The target is a Bro-N domain-containing protein from Bacteroidaceae, and the sequence used here may be just one domain of it. The binding site is mostly helical, bordered by a strand and several loops, and it mixes hydrophobic side chains with charged ones.

Target sequence: MVRKGFFEIEPAPGKPEGISVRIEPGADGDVWMTVNDIVKAYGVFYQTVRAGLKALKKSGDFDEYRDVKIERFTYKGKTCSIELYNLRIVIALGFKMNGLTCQRFRKWVASRLAESYQRKPSALFLYMGKDTFIS

The starting design is a 70-residue minibinder with three helices: EKELTLKEFVELIEKNADSSFDDLSDEDWSRFLRGLGKIADAIKAASGFGSDPEKTREAFSKFLADGLSN

A model of the two together, with the target as the first chain:
Amino acid sequence: MVRKGFFEIEPAPGKPEGISVRIEPGADGDVWMTVNDIVKAYGVFYQTVRAGLKALKKSGDFDEYRDVKIERFTYKGKTCSIELYNLRIVIALGFKMNGLTCQRFRKWVASRLAESYQRKPSALFLYMGKDTFIS
Amino acid sequence: EKELTLKEFVELIEKNADSSFDDLSDEDWSRFLRGLGKIADAIKAASGFGSDPEKTREAFSKFLADGLSN
């Protein structure tokens, strides 16, 4: 069942960053996670996640209409609600919170981006052209 | 407000991966957060490739390079 999507970080000792990251968008093309889901993904305390969310709200890059939704349900005759945070917020929290898994995630992101940059042969070809021999 | 290039974005992460990003100026942090938003958008744009992890990874890399390198 992938209605909300999927963001997981697991140990991977044979990988350069020491982790494996799996991101699978859900039915609406985004990933929606509770605070407890984020706790499990990054291996941090609940209060660490709450503090990170407060800090993102303060920075002004946190759009409650775009980045947060509230899921309502009935449990034992009571109406209950839970907040869900989208992929944008989940990724940003990895750069806001402290922790070993967060540090490894940041390096993983940099490595994935560097692979994209290093795989632009036309730009490299231009540097390997006639004007690049002298430097 | 100037956008970070892909190279600048990677270099900023590599410089600060083991430390707190709280030391960035409000301006640099804001530019960085916009870059992270583009990463999320690239993942969402790649969602049409189904559950094939290799095609999803390739699409992610491709859309990210297009989105950040302009």

All structures and binding effects described here are calculated, with none measured. Every swap is made in the binder, and each mutant is built on and compared with the incumbent, the best design up to that point.

What does S47G/F49L/L64V do to the starting design?

Prediction: Computed binding goes up, and this mutant becomes the incumbent. Binder loop residue Phe49 has no lasting contact, whereas Leu49 rests against target Ile23 and Trp108 and forms a backbone-to-backbone hydrogen bond with Ile23. Gly47 mostly lets go of target Pro25, and position 64, in the third helix, moves from target Leu113 to Ser116. Anchoring the loop to the target's strand is a plausible source of the gain, though the three swaps share the credit.

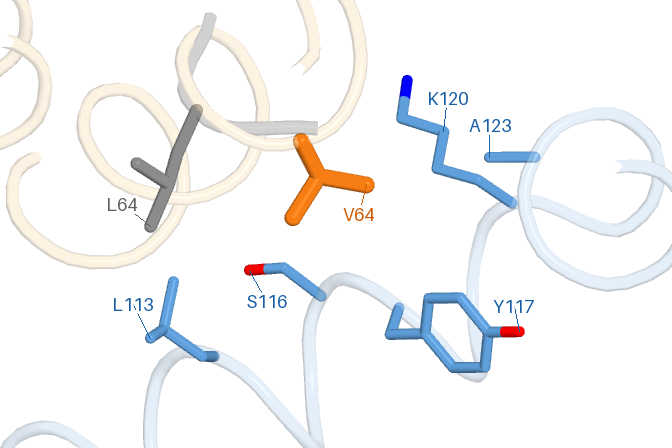
L64V is shown near target Leu113, Ser116 and Tyr117, with the old binder laid onto the new pose, the old side chain gray, the new one orange and target residues blue. Only one of the repeated predictions is pictured each time, with dashes for its possible hydrogen bonds; the discussion ignores those that don't recur across predictions.

How does F63Y, which adds a hydroxyl in the third helix, fare?

Prediction: Computed binding holds level, so the incumbent stays. Both rings lie against target Leu113, and the hydroxyl finds no partner, which suggests that the ring is the useful part.

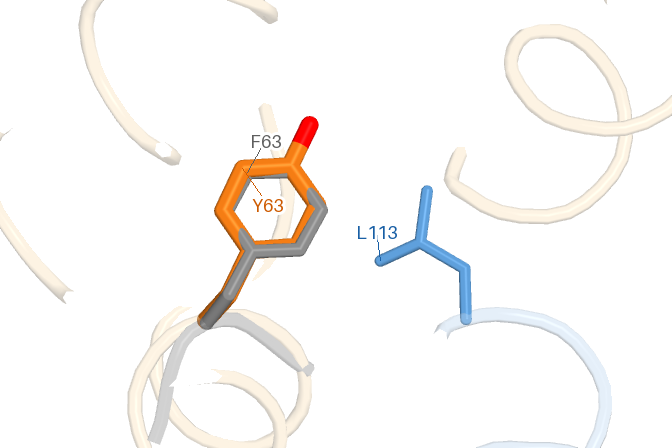
F63Y is shown beside target Leu113.

What happens with L36I/K38I/F60V?

Prediction: No real change is expected. In the second helix, Ile36 keeps the leucine's contacts with target Ile91, Ala92 and Phe95, and neither residue at 38 engages the target. In the third helix, Val60 gives up the phenylalanine's contacts with target Trp108, Arg112 and Leu113 and touches Ser116 instead. The contacts do not explain why that costs so little.

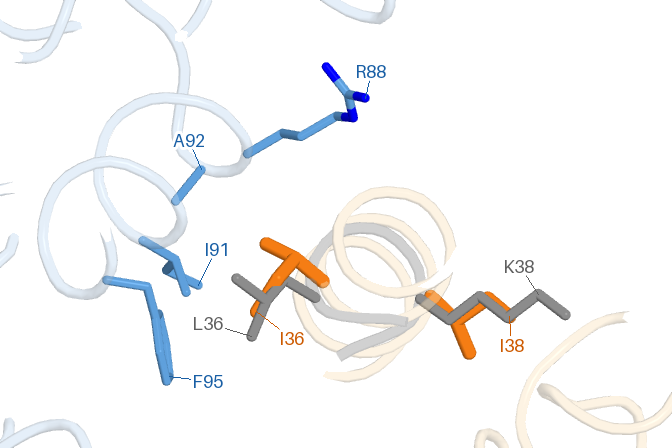
L36I and K38I are shown with target Arg88, Ile91, Ala92 and Phe95.

Where does D18H/G47A/G67A, a trio of loop swaps, leave binding?

Prediction: Predicted affinity is lower, and the swaps are dropped. Binder Asp18 forms a salt bridge with target Lys107, while His18 offers a hydrogen bond and packing without the negative charge. Ala47 regains contact with target Pro25, and position 67 stays out of the interface. The missing charge pair may be responsible, but no mutant tests it alone.

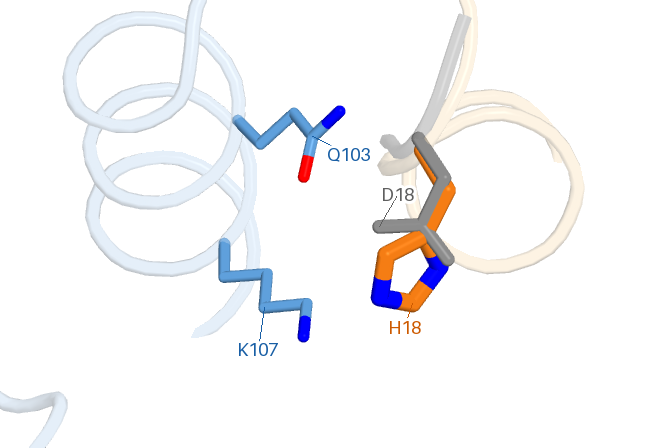
D18H is shown with target Gln103 and Lys107.

What is the effect of S20D/A40I/D41G/R57Q?

Prediction: These swaps are expected to hurt, so they are set aside. Binder Asp20 hydrogen-bonds to target Asn98, as the serine's backbone did, and Gln57 trades a like-charge approach to target Arg119 for a hydrogen bond to Ser116. In the second helix, Ile40 adds target Ile91 to the alanine's contacts with Leu87 and Arg88, but Gly41 loses the salt bridge to Arg88. Crowding at 40, the lost charge or a helix loosened by glycine could each contribute.

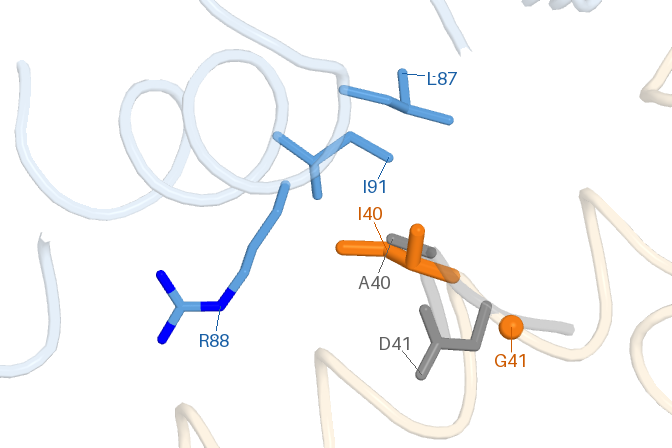
A40I and D41G are shown with target Leu87, Arg88 and Ile91.

What about F60I on its own?

Prediction: Computed binding is essentially unchanged. Binder Ile60 keeps target Arg112 and Leu113 but no longer reaches Trp108. Taken with the valine mutant, this suggests that a hydrophobic side chain here need not be aromatic.

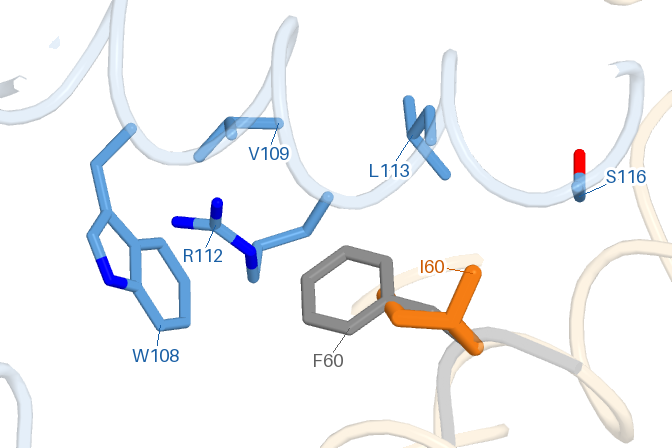
F60I is shown with target Trp108, Arg112 and Leu113.

How does the interface respond to A40M?

Prediction: The result is a large predicted loss, and Ala40 stays. The methionine touches target Leu87 and Ile91 but loses Arg88, and nearby binder Ile43 comes away from Leu87. The second helix probably sits too close to the target here for a long side chain, a reading that also fits the loss in the mutant carrying Ile40.

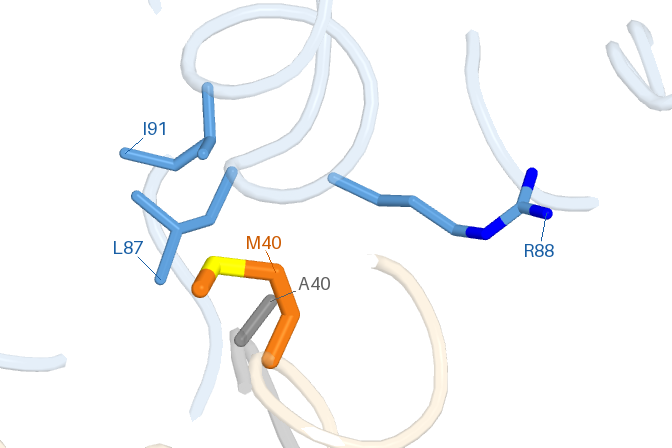
A40M is shown with target Leu87, Arg88 and Ile91.

What comes of L36I/G37H/S51Q?

Prediction: The mutant is computed to bind about as well as the incumbent, which remains. Binder Ile36 again preserves the leucine's contacts. His37 leans on target Arg88, which the glycine only grazes, and loop position 51 stays at the fringe of target Arg22. The added contact brings no net benefit in this combination.

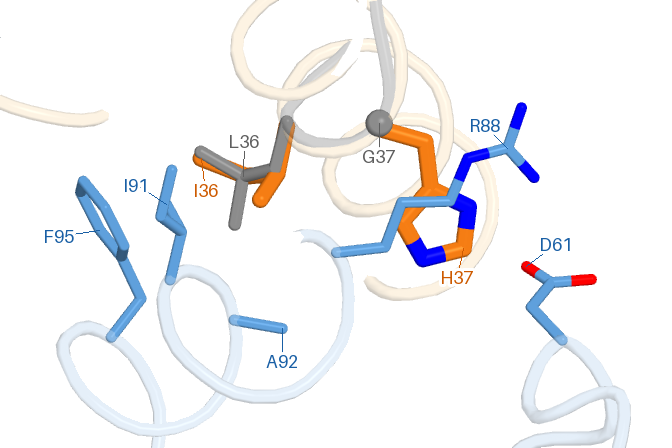
L36I and G37H are shown with target Arg88, Ile91, Ala92 and Phe95.

Does A17E/F21L/K44R shift the balance?

Prediction: The swaps are expected to be neutral overall. Arg44, in the second helix, keeps the lysine's salt bridge to target Asp30 and adds a hydrogen bond to the backbone of Gly29. In the binder's first loop, Glu17 loses the backbone hydrogen bond to target Arg106, although neighboring Asn16 picks one up, and Leu21 has a looser hold on target Phe95 than the phenylalanine does. Small gains and losses may cancel.

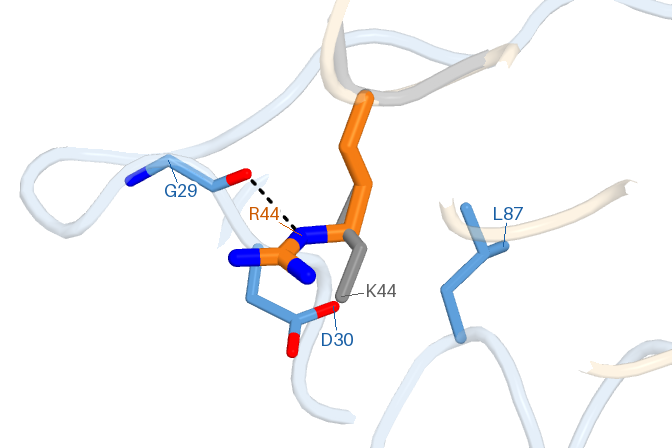
K44R is shown with target Gly29, Asp30 and Leu87.

What follows from L49I?

Prediction: Predicted affinity stays where it is. Like the leucine, binder Ile49 nestles against target Ile23 and Trp108 and keeps the backbone hydrogen bond to Ile23. Either branched shape seems to suit this hydrophobic patch.

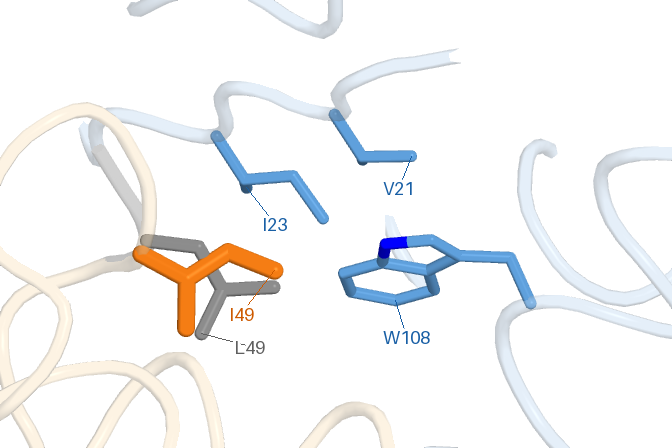
L49I is shown with target Val21, Ile23 and Trp108.

How does I13V/S19T/F60H compare with the incumbent?

Prediction: The trio is predicted to diminish binding and is not kept. Val13, in the first helix, retains target Phe95, Arg106 and Ala110, while Thr19 loses the serine's backbone hydrogen bond to Arg106. His60 holds only target Leu113, letting go of Trp108 and Arg112, and the binder's pose shifts. Since valine and isoleucine are tolerated at 60, the polarity of histidine is a likelier problem than its size, though it is not tested alone.

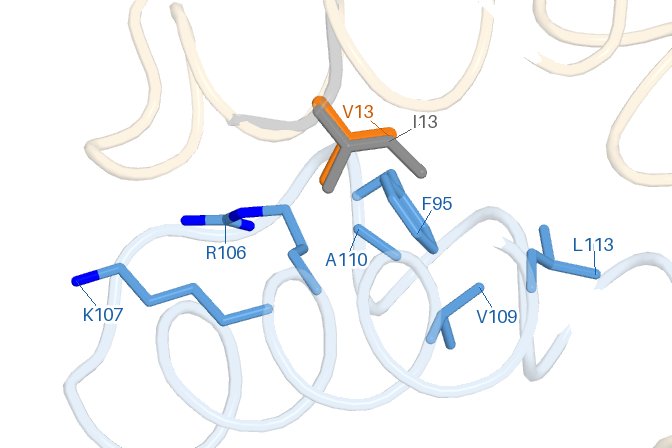
I13V is shown with target Phe95, Arg106 and Ala110.

What does L33R/K44L/S61N bring?

Prediction: Neither a gain nor a loss is predicted. Binder Arg33 keeps the leucine's contacts with target Leu56 and Asp61 and adds a hydrogen bond to the Asp61 backbone. Leu44 gives up the salt bridge to target Asp30 but stays against it and Leu87, also reaching Pro25. Binder Asn61, in the third helix, gains hydrogen bonds to target Ser116. The salt bridge thus looks dispensable, at least alongside these new contacts.

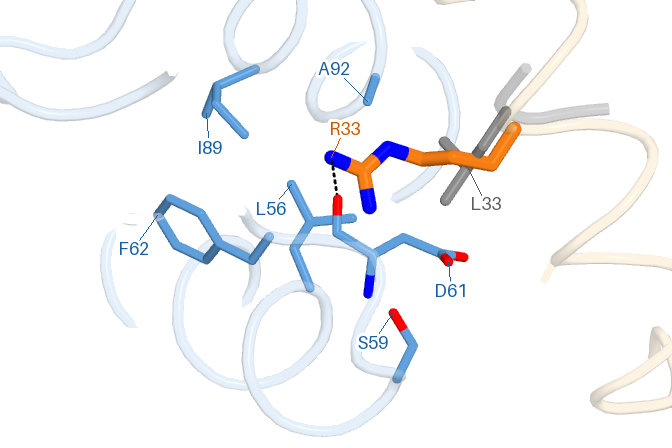
L33R is shown with target Leu56, Ser59 and Asp61.

And I13V by itself?

Prediction: This swap is expected to help, and it gives a new incumbent. Binder Val13 keeps target Phe95 and Ala110, leaves Arg106, and gains Val109 and Leu113. The backbone hydrogen bond to Arg106 now comes from binder Asn16 instead of Ala17 and Ser19. Removing one carbon may let the first helix settle better onto the hydrophobic surface. The earlier loss with Val13 therefore probably comes from its companion swaps or their combination.

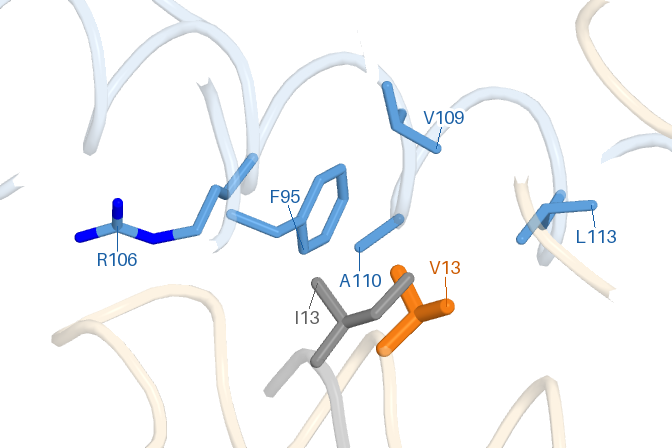
I13V is shown with target Phe95, Val109, Ala110 and Leu113.

What happens under S19K/W29R/L33V/S51G?

Prediction: Computed binding goes up, and all four swaps enter the incumbent. In the second helix, Arg29 abandons the tryptophan's contacts with target Phe95 and Lys96 and only skims Ser59. Val33 keeps target Asp61 but sheds Leu56 and Ala92. Loop positions 19 and 51 make glancing contact at most. Meanwhile, binder Ser20 gains a hydrogen bond to the backbone of target Lys96, and Ala17 recovers its bond to Arg106. Removing bulk may let the binder's first loop lie closer, but no single swap can be credited.

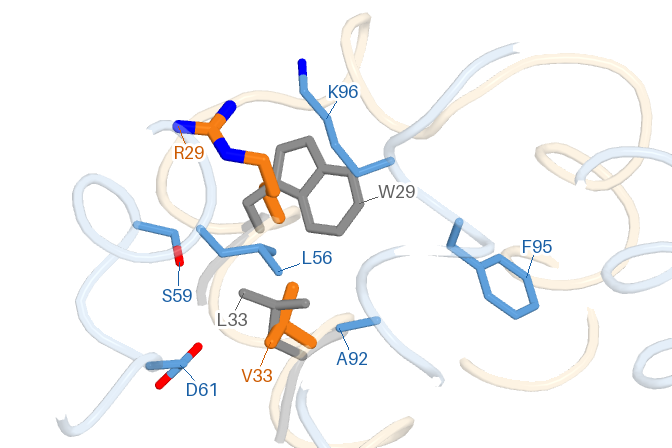
L33V and W29R are shown with target Leu56, Ser59, Asp61, Phe95 and Lys96.

How does F9M/F32V/G37Y turn out?

Prediction: Predicted affinity is much lower, and the incumbent stands. Met9, in the first helix, only brushes target Leu113, where the phenylalanine sits firmly, and Val32 cannot reach target Phe95 as Phe32 does. Tyr37 adds contacts with target Asp61 and Arg88, but binder Ser20 and Phe21 lose their hydrogen bonds to the backbone of target Lys96 and Phe95. Stripping two aromatic rings from the hydrophobic center is a likely cause, although the bulky tyrosine may contribute.

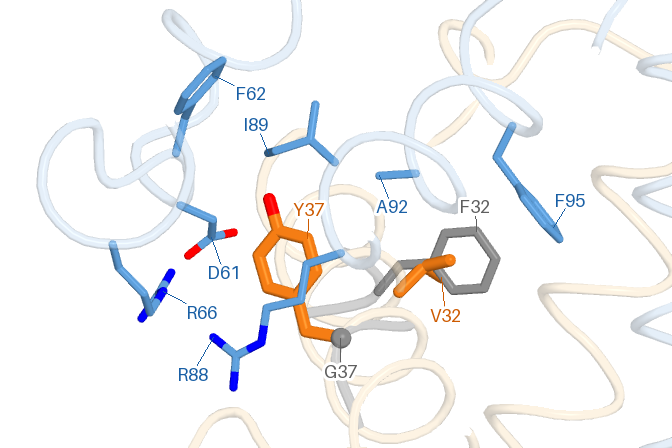
G37Y and F32V are shown with target Asp61, Arg88 and Phe95.

What does E14Q do in the first helix?

Prediction: Computed binding hardly moves, so Glu14 is kept. The glutamate only grazes target Ala110 and Ala114, while the glutamine hydrogen-bonds to the Ala110 backbone. Binder Ser20 loses its bond to target Lys96, perhaps offsetting that addition.

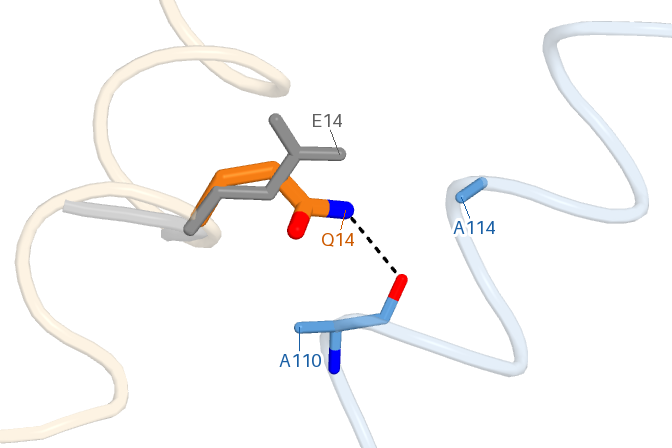
E14Q is shown with target Ala110 and Ala114.

The best design overall carries I13V/S19K/W29R/L33V/S47G/F49L/S51G/L64V. It shows a large predicted gain over the start, and its interface is modelled with confidence.

Final sequence: EKELTLKEFVELVEKNADKSFDDLSDEDRSRFVRGLGKIADAIKAAGGLGGDPEKTREAFSKFVADGLSN

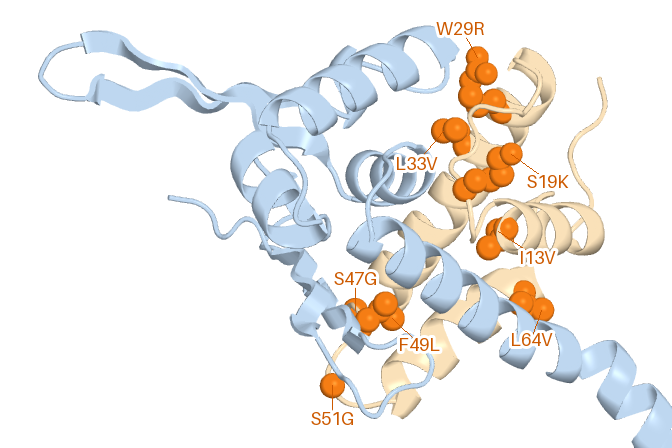
The whole final complex is shown with the target pale blue, the binder pale orange and side chains that differ from the start as orange spheres.

For this target, the predictions favor a close hydrophobic fit over target Phe95 and Leu113. On the binder, that means valine rather than isoleucine at 13, the phenylalanines at 9 and 32 retained, leucine or isoleucine at 36, and phenylalanine or tyrosine at 63. Position 60 accepts phenylalanine, isoleucine or valine. At 49, leucine or isoleucine covers target Ile23 and Trp108 while the backbone pairs with the target's strand.

Around that center, the modelled interface favors a small residue at binder position 40, facing target Leu87 and Arg88, and an acidic one at 18, facing target Lys107. The best design also has less bulk at 29 and 33, with its first loop hydrogen-bonded to target Phe95, Lys96 and Arg106.

The clearest thing to avoid is a long side chain at 40. Evidence from combined swaps also argues against removing the rings at 9 and 32, placing histidine at 60 or dropping the charge at 18. Extra hydrogen bonds at the rim, as from binder positions 14, 33, 44 and 61, bring no net predicted gain in the mutants tried.